Q: The target is a bacterial phosphoenolpyruvate--glycerone phosphotransferase, possibly a single domain of it, and the binder is an antibody Fv.

Target sequence: MTESHAEAAAQTLRTDLVGIVVVSHSRPLARAAVELASEMVQADSRPTIRIAAGLDEHTLGTDAAAVSSAVEELSGCPGILVLVDLGSSILSAEMAGEFLGPEVSAKMRISPAPLVEGLLVAAITASTGVDLEAVASEAARALEPKQKQIG

Starting design: VH: QVQLQQSGPRLVRPSQTLSLTCAISGDSPIFGFNVDSWIRQSPSRGLEWLGRTVSKYPSNNKYAVSVESRITVNPDTSRNQFTLQLNSVTPEDTALYYCARLGKFPNGMLILQYWGQGTLVTVSS VL: QSALTQPASVSGSPGQSITISCTGTSSDVGRYNIVHWYQQHPDKAPKVLLYEDSRRASGVSSRFSGSKSGNTASLTISGLQAEDQADYHCQSFAGLLVYVFGGGTKLTVL

Here is the predicted structure of the unmutated complex.
């Protein structure tokens, strides 16, 4: 696993902002979601986002050890929001907490938000410097604007 | 190849402490940490998971409710081993005891993959 | 943490199919939605047979299949062979990395 995250790990770590981990069965999906969300936040205020998705570029799956590693990379952040795609990615994210020290696990929160909408809202909200509770609260409401537009 | 070798007494008297050791050889299957468990087996209860340690974070140890007041699992990373201590044993603790290390299967799932050879412990006066 | 419920024994003749059930509760199988199966021959430690309900471990024959519905998982062995005679254990979670096993099923090949 040392080199499989090189692209995601190249981003400079922002320890002054809430960090975000994207957990998904699909690495291409997670990468595309992060690219979309990153375009909505200026580079100088962009939170650090790490990906724990897929077993490799082409193999679907989730890996609780990879999730714990991604969370550990953000241990310097004031909080860590974890976004998930489907049922087993939720379990992987939950189990990852068992591989973390108590200080780091206390700073992470798994969000029920939809992956794409939640990531967009979380990245924008985190970029303003607010705490984990605020980022998590806004992400959890990510469907409200879309619901209003559909009618 | 990961191999687990158990050692410890096979006869323990009631009210005493059962102590077993599991020594591991071979490379760790999960990068950066290990999750190691004790499981016991008896005809009346089948396989019964007792508890596990996470080598980097022993404060995260978890134990089965049925034994949590009497059990301790301790890692010893300097000797690449971990131990079971089960206090105040009774004849109902007579069982075949296994140690096991968590492995990672191709889909990333963490499963009890590597098992020791088993130690039959009899609790009797 | 109650054990998952399995029949104590099942028997079948060579060539037949048999099914072993494993029933948990809403707080284990229902909550974590995963069942693993282990095969154990006499005087041997258990070995992973199926994982995530139906995925075969390396080297496991396609005669072994699994399914799950609600709180109940099933292991099916088709084309029963003498070497299939063993104990079979199901396993799920009662918490995060907190394991629960079934009582075990002794399969006899007649």
């Amino acid at each position: 696993m040392t080199e499989s995250h090189a692209e995601a790990a190249a981003q400079t770590l922002r320890t002054d902002l809430v960090g975000i981990v994207v957990v998904s069965h699909s690495r291409p999906l997670a990468r595309a979601a992060v690219e979309l969300a990153s375009e909505m936040v200026q580079a100088d205020s962009r939170p650090t986002i790490r990906i724990a998705a897929g077993l490799d570029e082409h193999t679907l799956g989730t890996d609780a050890a990879a999730v714990s590693s991604a969370v550990e990379e953000l241990s310097g952040c004031p909080g860590i929001l974890v976004l998930v795609d489907l049922g087993s990615s939720i379990l992987s994210a939950e189990m990852a907490g068992e591989f973390l020290g108590p200080e780091v696990s206390a700073k992470m929160r798994i969000s029920p938000a939809p992956l794409v909408e939640g990531l967009l809202v979380a990245a924008i909200t985190a970029s303003t410097g607010v705490d984990l509770e605020a980022v998590a609260s806004e992400a959890a409401r990510a469907l409200e604007p879309k619901q209003k537009q559909i009618g | 190849q990961v191999q687990l070798q158990q050692s410890g007494p096979r006869l323990v008297r009631p009210s005493q402490t059962l102590s077993l050791t599991c020594a591991i050889s071979g490379d760790s299957p999960i990068f950066g940490f290990n999750v190691d468990s004790w499981i016991r087996q008896s005809p009346s209860r089948g396989l019964e998971w007792l508890g596990r340690t996470v080598s980097k974070y022993p404060s995260n140890n978890k134990y089965a409710v049925s034994v949590e007041s009497r059990i301790t699992v301790n890692p010893d990373t300097s000797r690449n081993q971990f131990t079971l201590q089960l206090n105040s044993v009774t004849p109902e603790d007579t069982a075949l005891y296994y140690c096991a290390r968590l492995g990672k299967f191709p889909n990333g799932m963490l499963i009890l993959q590597y098992w020791g050879q088993g130690t039959l412990v009899t609790v009797s006066s | 943490q109650s054990a998952l419920t399995q029949p104590a024994s099942v028997s079948g003749s060579p060539g037949q199919s048999i099914t072993i059930s494993c029933t948990g509760t809403s707080s284990d199988v229902g909550r974590y939605n995963i069942v693993h199966w282990y095969q154990q021959h006499p005087d041997k430690a258990p070995k992973v047979l199926l994982y995530e309900d139906s995925r075969r471990a390396s080297g496991v024959s396609s005669r072994f299949s699994g399914s799950k519905s609600g709180n109940t998982a099933s292991l099916t062995i088709s084309g029963l062979q003498a070497e299939d005679q063993a104990d079979y254990h199901c396993q799920s979670f009662a918490g995060l990395l907190v394991y629960v096993f079934g009582g075990g099923t002794k399969l006899t090949v007649l």

How does this design sit on the target?

A: Every structure and outcome here comes from computational prediction, not measurement. Numbering is sequential along each chain.

Heavy-chain F33, V35 and Y57 gather around target F99, while light-chain Y32, I34, F93, L96 and L97 cover the stretch including target L91 and M95. Salt bridges join heavy-chain R52 and K62 to target E98, heavy-chain K104 to target D63, and light-chain R31 to target E94.

Q: What does heavy-chain K to G at position 104 do?

A: The variant is a poorer predicted binder and is dropped. Glycine cannot replace the CDR-H3 lysine's salt bridge to target D63 and makes no lasting contact, which suggests that this charge pair is useful.

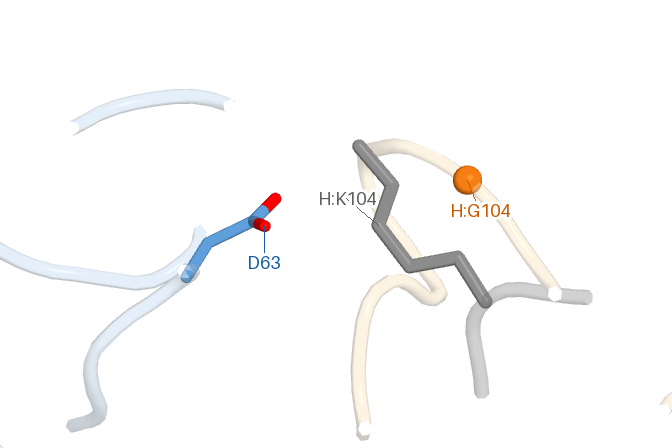
Heavy-chain K to G at position 104 beside target D63, with the old side chain gray, the new one orange and the target blue. Each close-up shows one of several predicted models, with close polar atoms joined by dashes; the description keeps to bonds found in a majority of the models.

Q: What about heavy-chain F to V at position 33 with light-chain I to V at position 34?

A: The modelled interface improves, and this becomes the parent sequence. Heavy-chain V33 still meets target F99, and light-chain V34 touches target S88 as well as L91. The pose shifts, bringing heavy-chain F31 onto target S68 and F99, although heavy-chain K62 loses its salt bridge. Smaller hydrophobic side chains may let the loops settle better, but neither mutation can be credited alone.

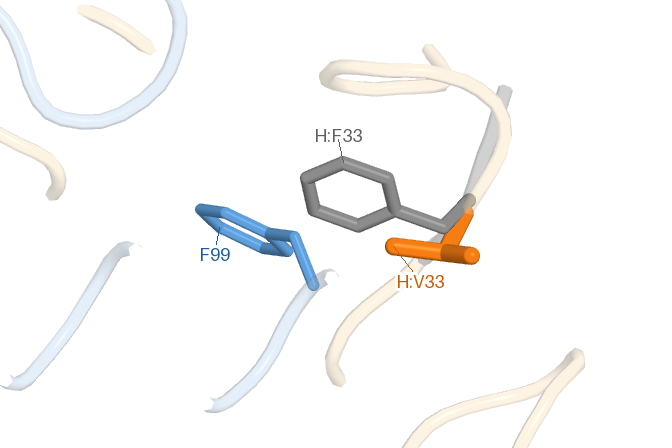
Heavy-chain F to V at position 33 near target F99, with the old binder overlaid on the new pose.

Q: And heavy-chain Y to S at position 57, with light-chain V to Y at position 34 and F to D at position 93?

A: This is expected to be a much weaker binder, so the parent sequence stays. No reliable pose emerges. Heavy-chain Y57 no longer offers a ring to target F99, L100 and G101, and light-chain D93 puts a charge where phenylalanine meets nonpolar target L91 and M95. Either could be costly.

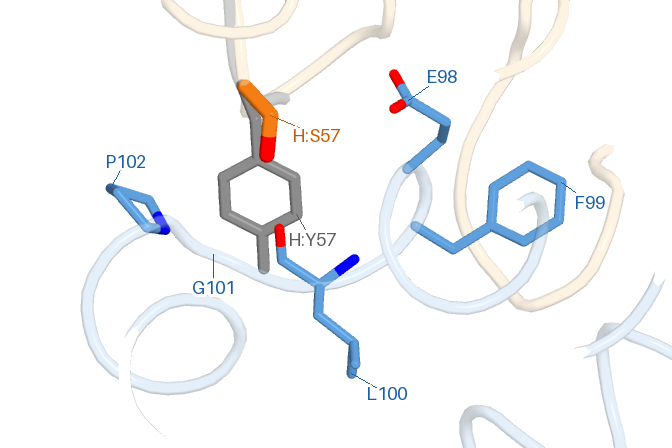
Heavy-chain Y to S at position 57 near target F99, L100 and G101, with the variant overlaid on the earlier pose.

Q: How does light-chain L to V at position 96 fare?

A: It is computed to be favorable and joins the parent sequence. The CDR-L3 leucine only grazes target E94, whereas valine rests against both E94 and M95. The shorter, branched side chain seems to fit this helix better, even though heavy-chain M109 and light-chain Y32 lose their packing against target L91.

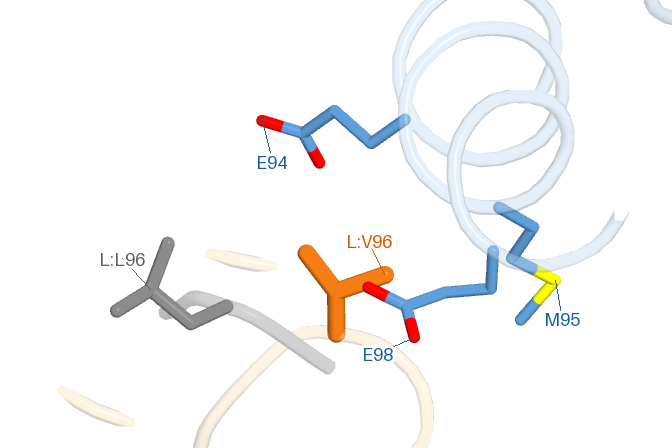
Light-chain L to V at position 96 beside target E94, M95 and E98.

Q: What follows from heavy-chain V to G at position 33 and G to Q at position 108?

A: The modelled interface deteriorates sharply, and neither is kept. Heavy-chain G33 hardly reaches target F99, and heavy-chain Q108 loses glycine's light contacts around target T62. The pose shifts, and heavy-chain K104 parts from target D63. Lost packing and charge pairing probably both contribute.

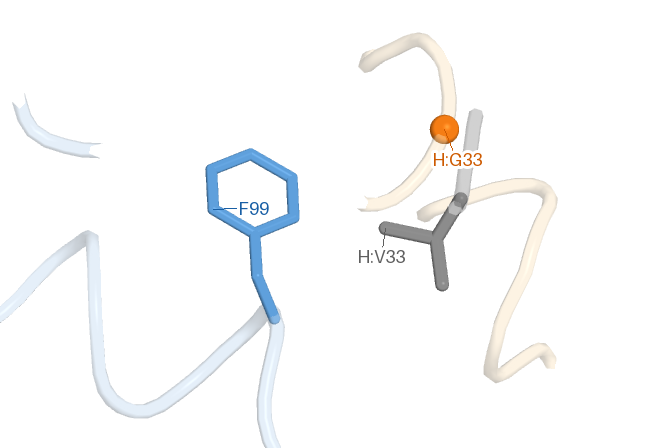
Heavy-chain V to G at position 33 beside target F99.

Q: Suppose the heavy chain takes V to E at position 54, G to H at position 108 and M to Q at position 109?

A: That gives a far poorer predicted binder, which is set aside. It cannot be placed with confidence, so explanations are tentative. Heavy-chain V54 lies close to target E98, where another acid might be repelled, and histidine may crowd the space heavy-chain G108 occupies near target T62.

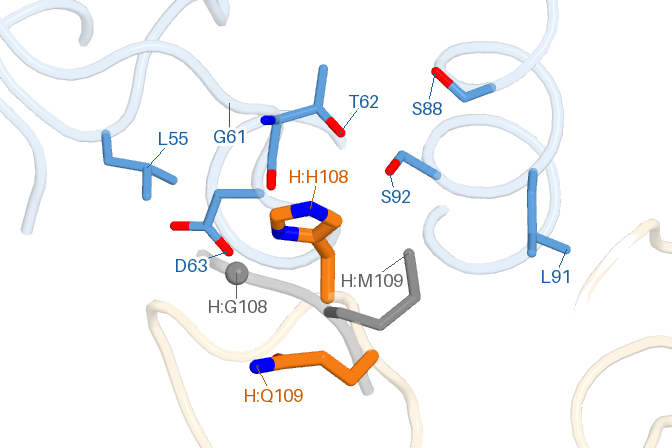
Heavy-chain M to Q at position 109 and G to H at position 108, near target T62, D63, S88 and L91.

Q: What about heavy-chain N to L at position 107 alone?

A: The mutation is computed to be strongly unfavorable and is dropped. The asparagine only brushes target L55, G61 and T62, yet with leucine there is no dependable pose. Those contacts do not explain so large an effect; perhaps asparagine supports the shape of CDR-H3.

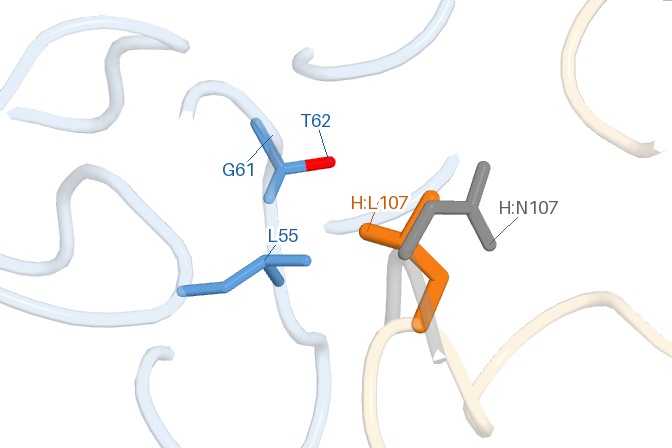
Heavy-chain N to L at position 107 near target L55, G61 and T62.

Q: How about heavy-chain F to L at position 31 and R to N at position 52, plus light-chain V to Y at position 96?

A: A much weaker binder is expected, leaving the parent sequence unchanged. The variant's placement is uncertain. Asparagine cannot reproduce the salt bridge from heavy-chain R52 to target E98, leucine may cover less of the target helix around A65, and tyrosine may be too bulky beside target E94 and M95.

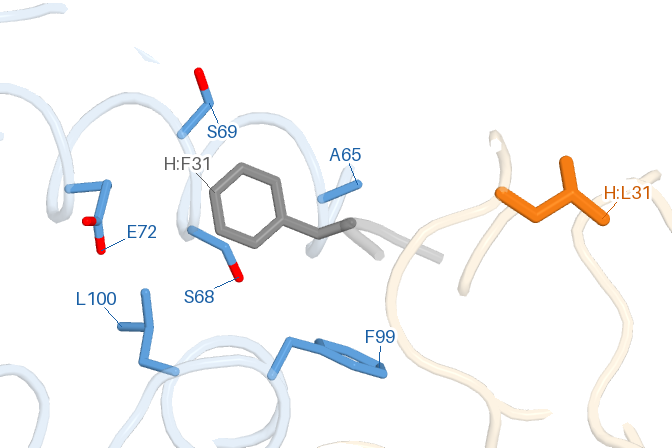
Heavy-chain F to L at position 31 near target A65, S68, E72 and F99, with the variant overlaid on the earlier pose.

Q: And heavy-chain F to I at position 31 and Y to S at position 57, with light-chain V to Y at position 34?

A: This is a much poorer predicted binder and is not retained. Heavy-chain S57 hydrogen-bonds to the target L100 backbone, and light-chain Y34 to target S92. However, heavy-chain positions 30, 31 and 57 all stop packing against target F99. The new hydrogen bonds apparently do not repay the lost nonpolar contact.

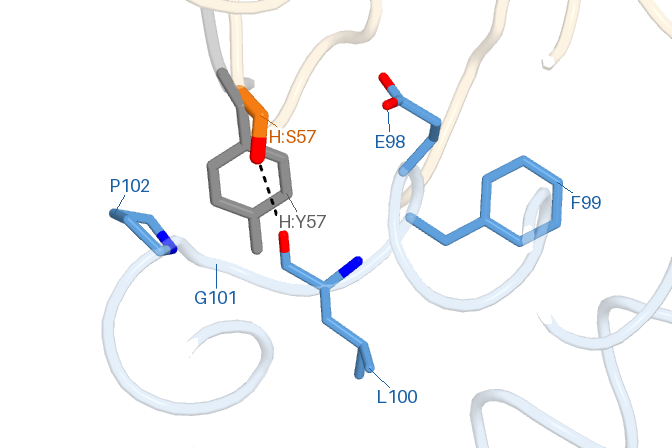
Heavy-chain Y to S at position 57 beside target F99, L100 and G101.

Q: What happens with heavy-chain L to I at position 102 and light-chain V to H at position 96?

A: The pair is computed to be highly unfavorable, so the parent sequence stands. Heavy-chain I102 gains contact with target F99, but light-chain H96 lets go of target E94 and M95, and light-chain L97 leaves target E98. Loosening CDR-L3 plausibly outweighs the gain.

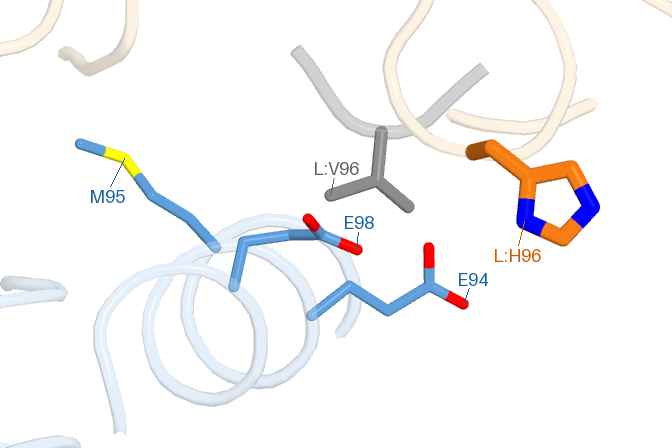
Light-chain V to H at position 96 near target E94, M95 and E98.

Q: What of heavy-chain I to T at position 30, K to Q at position 104 and N to F at position 107?

A: The modelled interface deteriorates greatly, and all are discarded. No convincing pose is found. Threonine is more polar than the isoleucine lying against target F99, glutamine lacks the charge to pair with target D63, and heavy-chain N107 again gives way to a hydrophobic residue. Their effects cannot be separated.

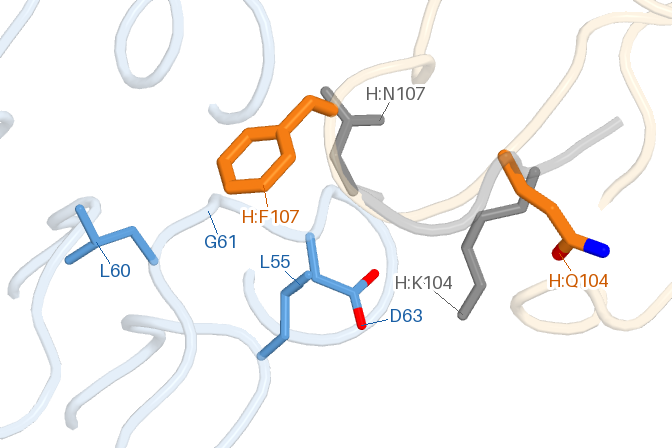
Heavy-chain N to F at position 107 and K to Q at position 104, near target L55, L60, G61 and D63.

Q: How do light-chain R to G at position 31 and V to L at position 96 fare?

A: The variant is expected to be a far weaker binder and is dropped. Glycine removes the salt bridge to target E94, and the restored leucine only skims that residue. Since valine is already preferred to leucine here, the reversal likely explains part of the loss, with the missing charge adding to it.

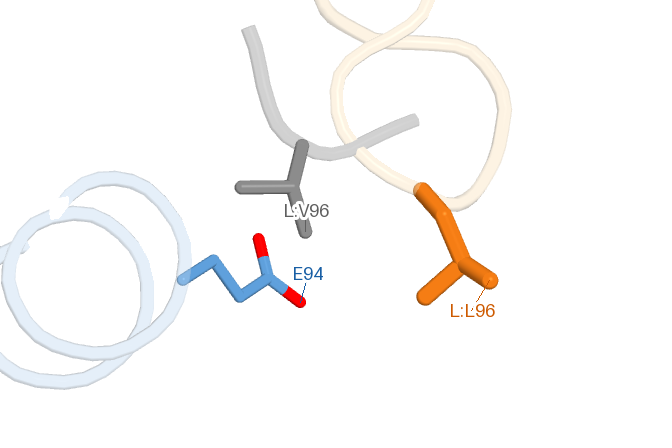
Light-chain V to L at position 96 near target E94, with the old binder overlaid on the new pose.

Q: What about heavy-chain F to G at position 31 and Y to P at position 57, with light-chain F to L at position 93?

A: This is a better predicted binder and becomes the parent sequence. Heavy-chain P57 keeps tyrosine's contacts with target F99, L100 and G101. Target E98 gains a hydrogen bond from heavy-chain N60 and packing from light-chain V96. Meanwhile, heavy-chain G31 only grazes target A65, and light-chain L93 sits loosely by target L91 and M95. A closer fit around target E98 may compensate, though no single mutation is isolated.

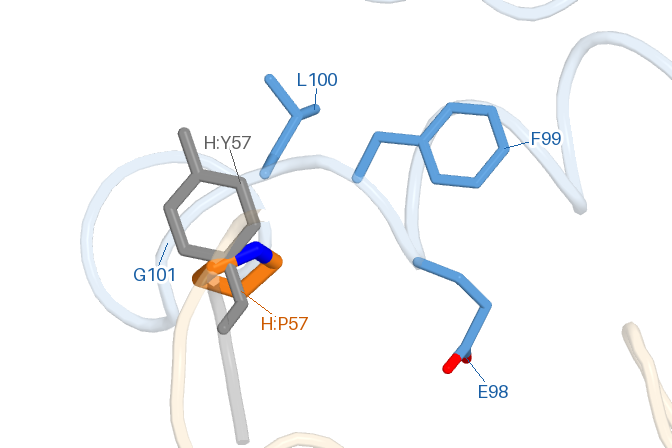
Heavy-chain Y to P at position 57 near target E98 through G101, with the old binder overlaid on the new pose.

Q: And heavy-chain P to L at position 57, G to E at position 108 and L to N at position 110?

A: Together they are computed to be very unfavorable, and none is kept. Heavy-chain E108 settles against target T62, but heavy-chain L57 loses target G101, heavy-chain N110 loses target F99, and heavy-chain N60 gives up its new hydrogen bond. A polar residue may suit the target M95 and F99 patch less well than leucine.

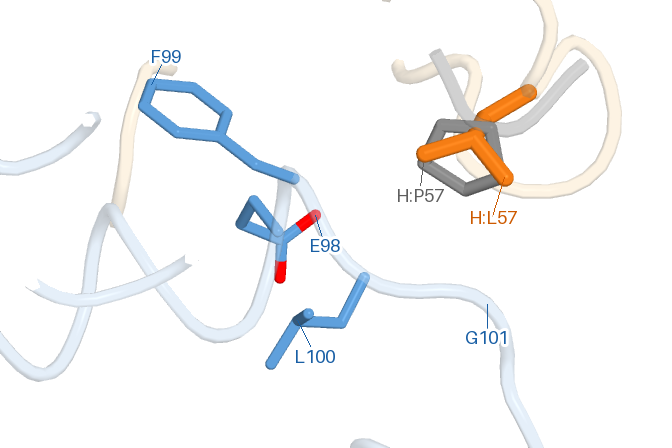
Heavy-chain P to L at position 57 beside target E98 through G101.

Q: What do heavy-chain V to I at position 33 and L to H at position 110 do?

A: A weaker binder is expected, so the parent sequence remains. Heavy-chain I33 adds contact with target A65, while heavy-chain H110 trades target F99 for L91. Heavy-chain K104 also loses its salt bridge, which, with the reduced cover of target F99, could account for the decline.

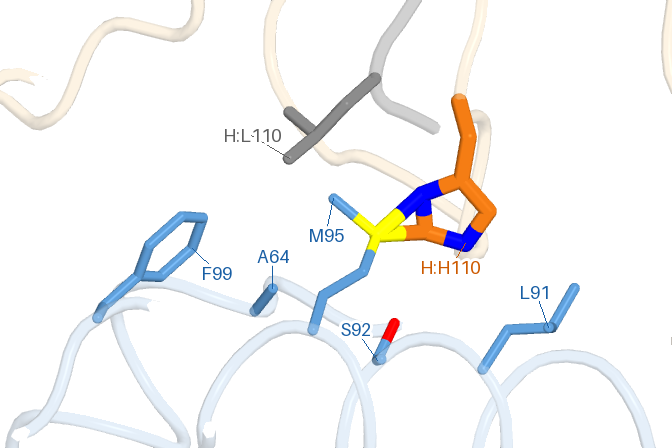
Heavy-chain L to H at position 110 near target L91, M95 and F99.

Q: How about heavy-chain V to I at position 35, K to H at position 104 and N to F at position 107?

A: The modelled interface deteriorates markedly, and the variant is dropped. Heavy-chain I35 holds target F99 and heavy-chain F107 lies against target L60 and G61. However, histidine forms no salt bridge with target D63, and heavy-chain P57 loses its packing on target F99 through G101. These losses seem to dominate.

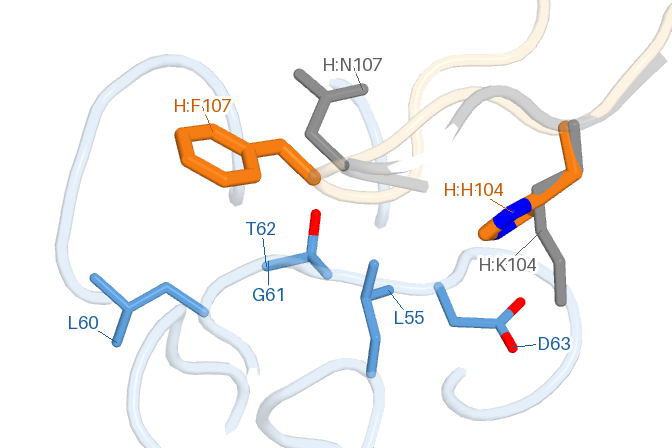
Heavy-chain N to F at position 107 and K to H at position 104, near target L60, G61 and D63.

Q: Which design comes out best overall?

A: The best design is: VH: QVQLQQSGPRLVRPSQTLSLTCAISGDSPIGGVNVDSWIRQSPSRGLEWLGRTVSKPPSNNKYAVSVESRITVNPDTSRNQFTLQLNSVTPEDTALYYCARLGKFPNGMLILQYWGQGTLVTVSS VL: QSALTQPASVSGSPGQSITISCTGTSSDVGRYNVVHWYQQHPDKAPKVLLYEDSRRASGVSSRFSGSKSGNTASLTISGLQAEDQADYHCQSLAGVLVYVFGGGTKLTVL

It carries heavy-chain G31, V33 and P57 with light-chain V34, L93 and V96. It is a far better predicted binder than the start, with a confidently modelled interface.

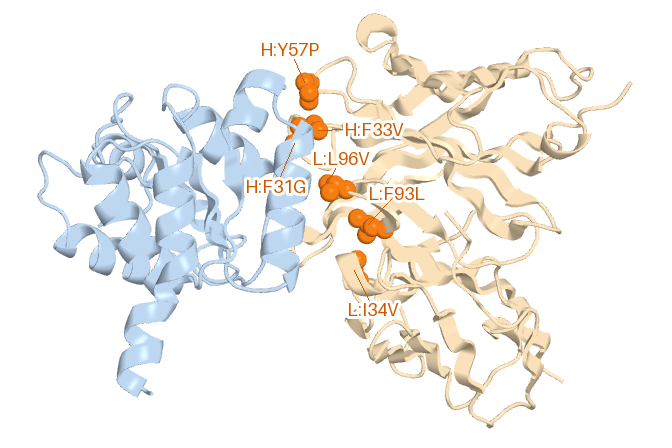
The whole final complex, with the target pale blue, the binder pale orange and side chains that differ from the start as orange spheres.

Q: What does this target want from a binder?

A: The predictions favor compact nonpolar side chains around target M95 and F99, supplied by heavy-chain V33, V35, V54, P57 and L110 and light-chain V96 and L97. They also favor positive partners for the target's acids: heavy-chain K104 for D63, light-chain R31 for E94, and heavy-chain R52 and K62 for E98, where heavy-chain N60 adds hydrogen bonds.

Single mutations give the clearest evidence, supporting lysine at heavy-chain 104, asparagine at heavy-chain 107 and valine at light-chain 96. Combined mutations argue more tentatively against enlarging heavy-chain G108, putting polar residues at heavy-chain 57 or 110, or placing a ring at light-chain 96. New contacts elsewhere seldom make up for uncovering target F99 or breaking the salt bridge to target D63.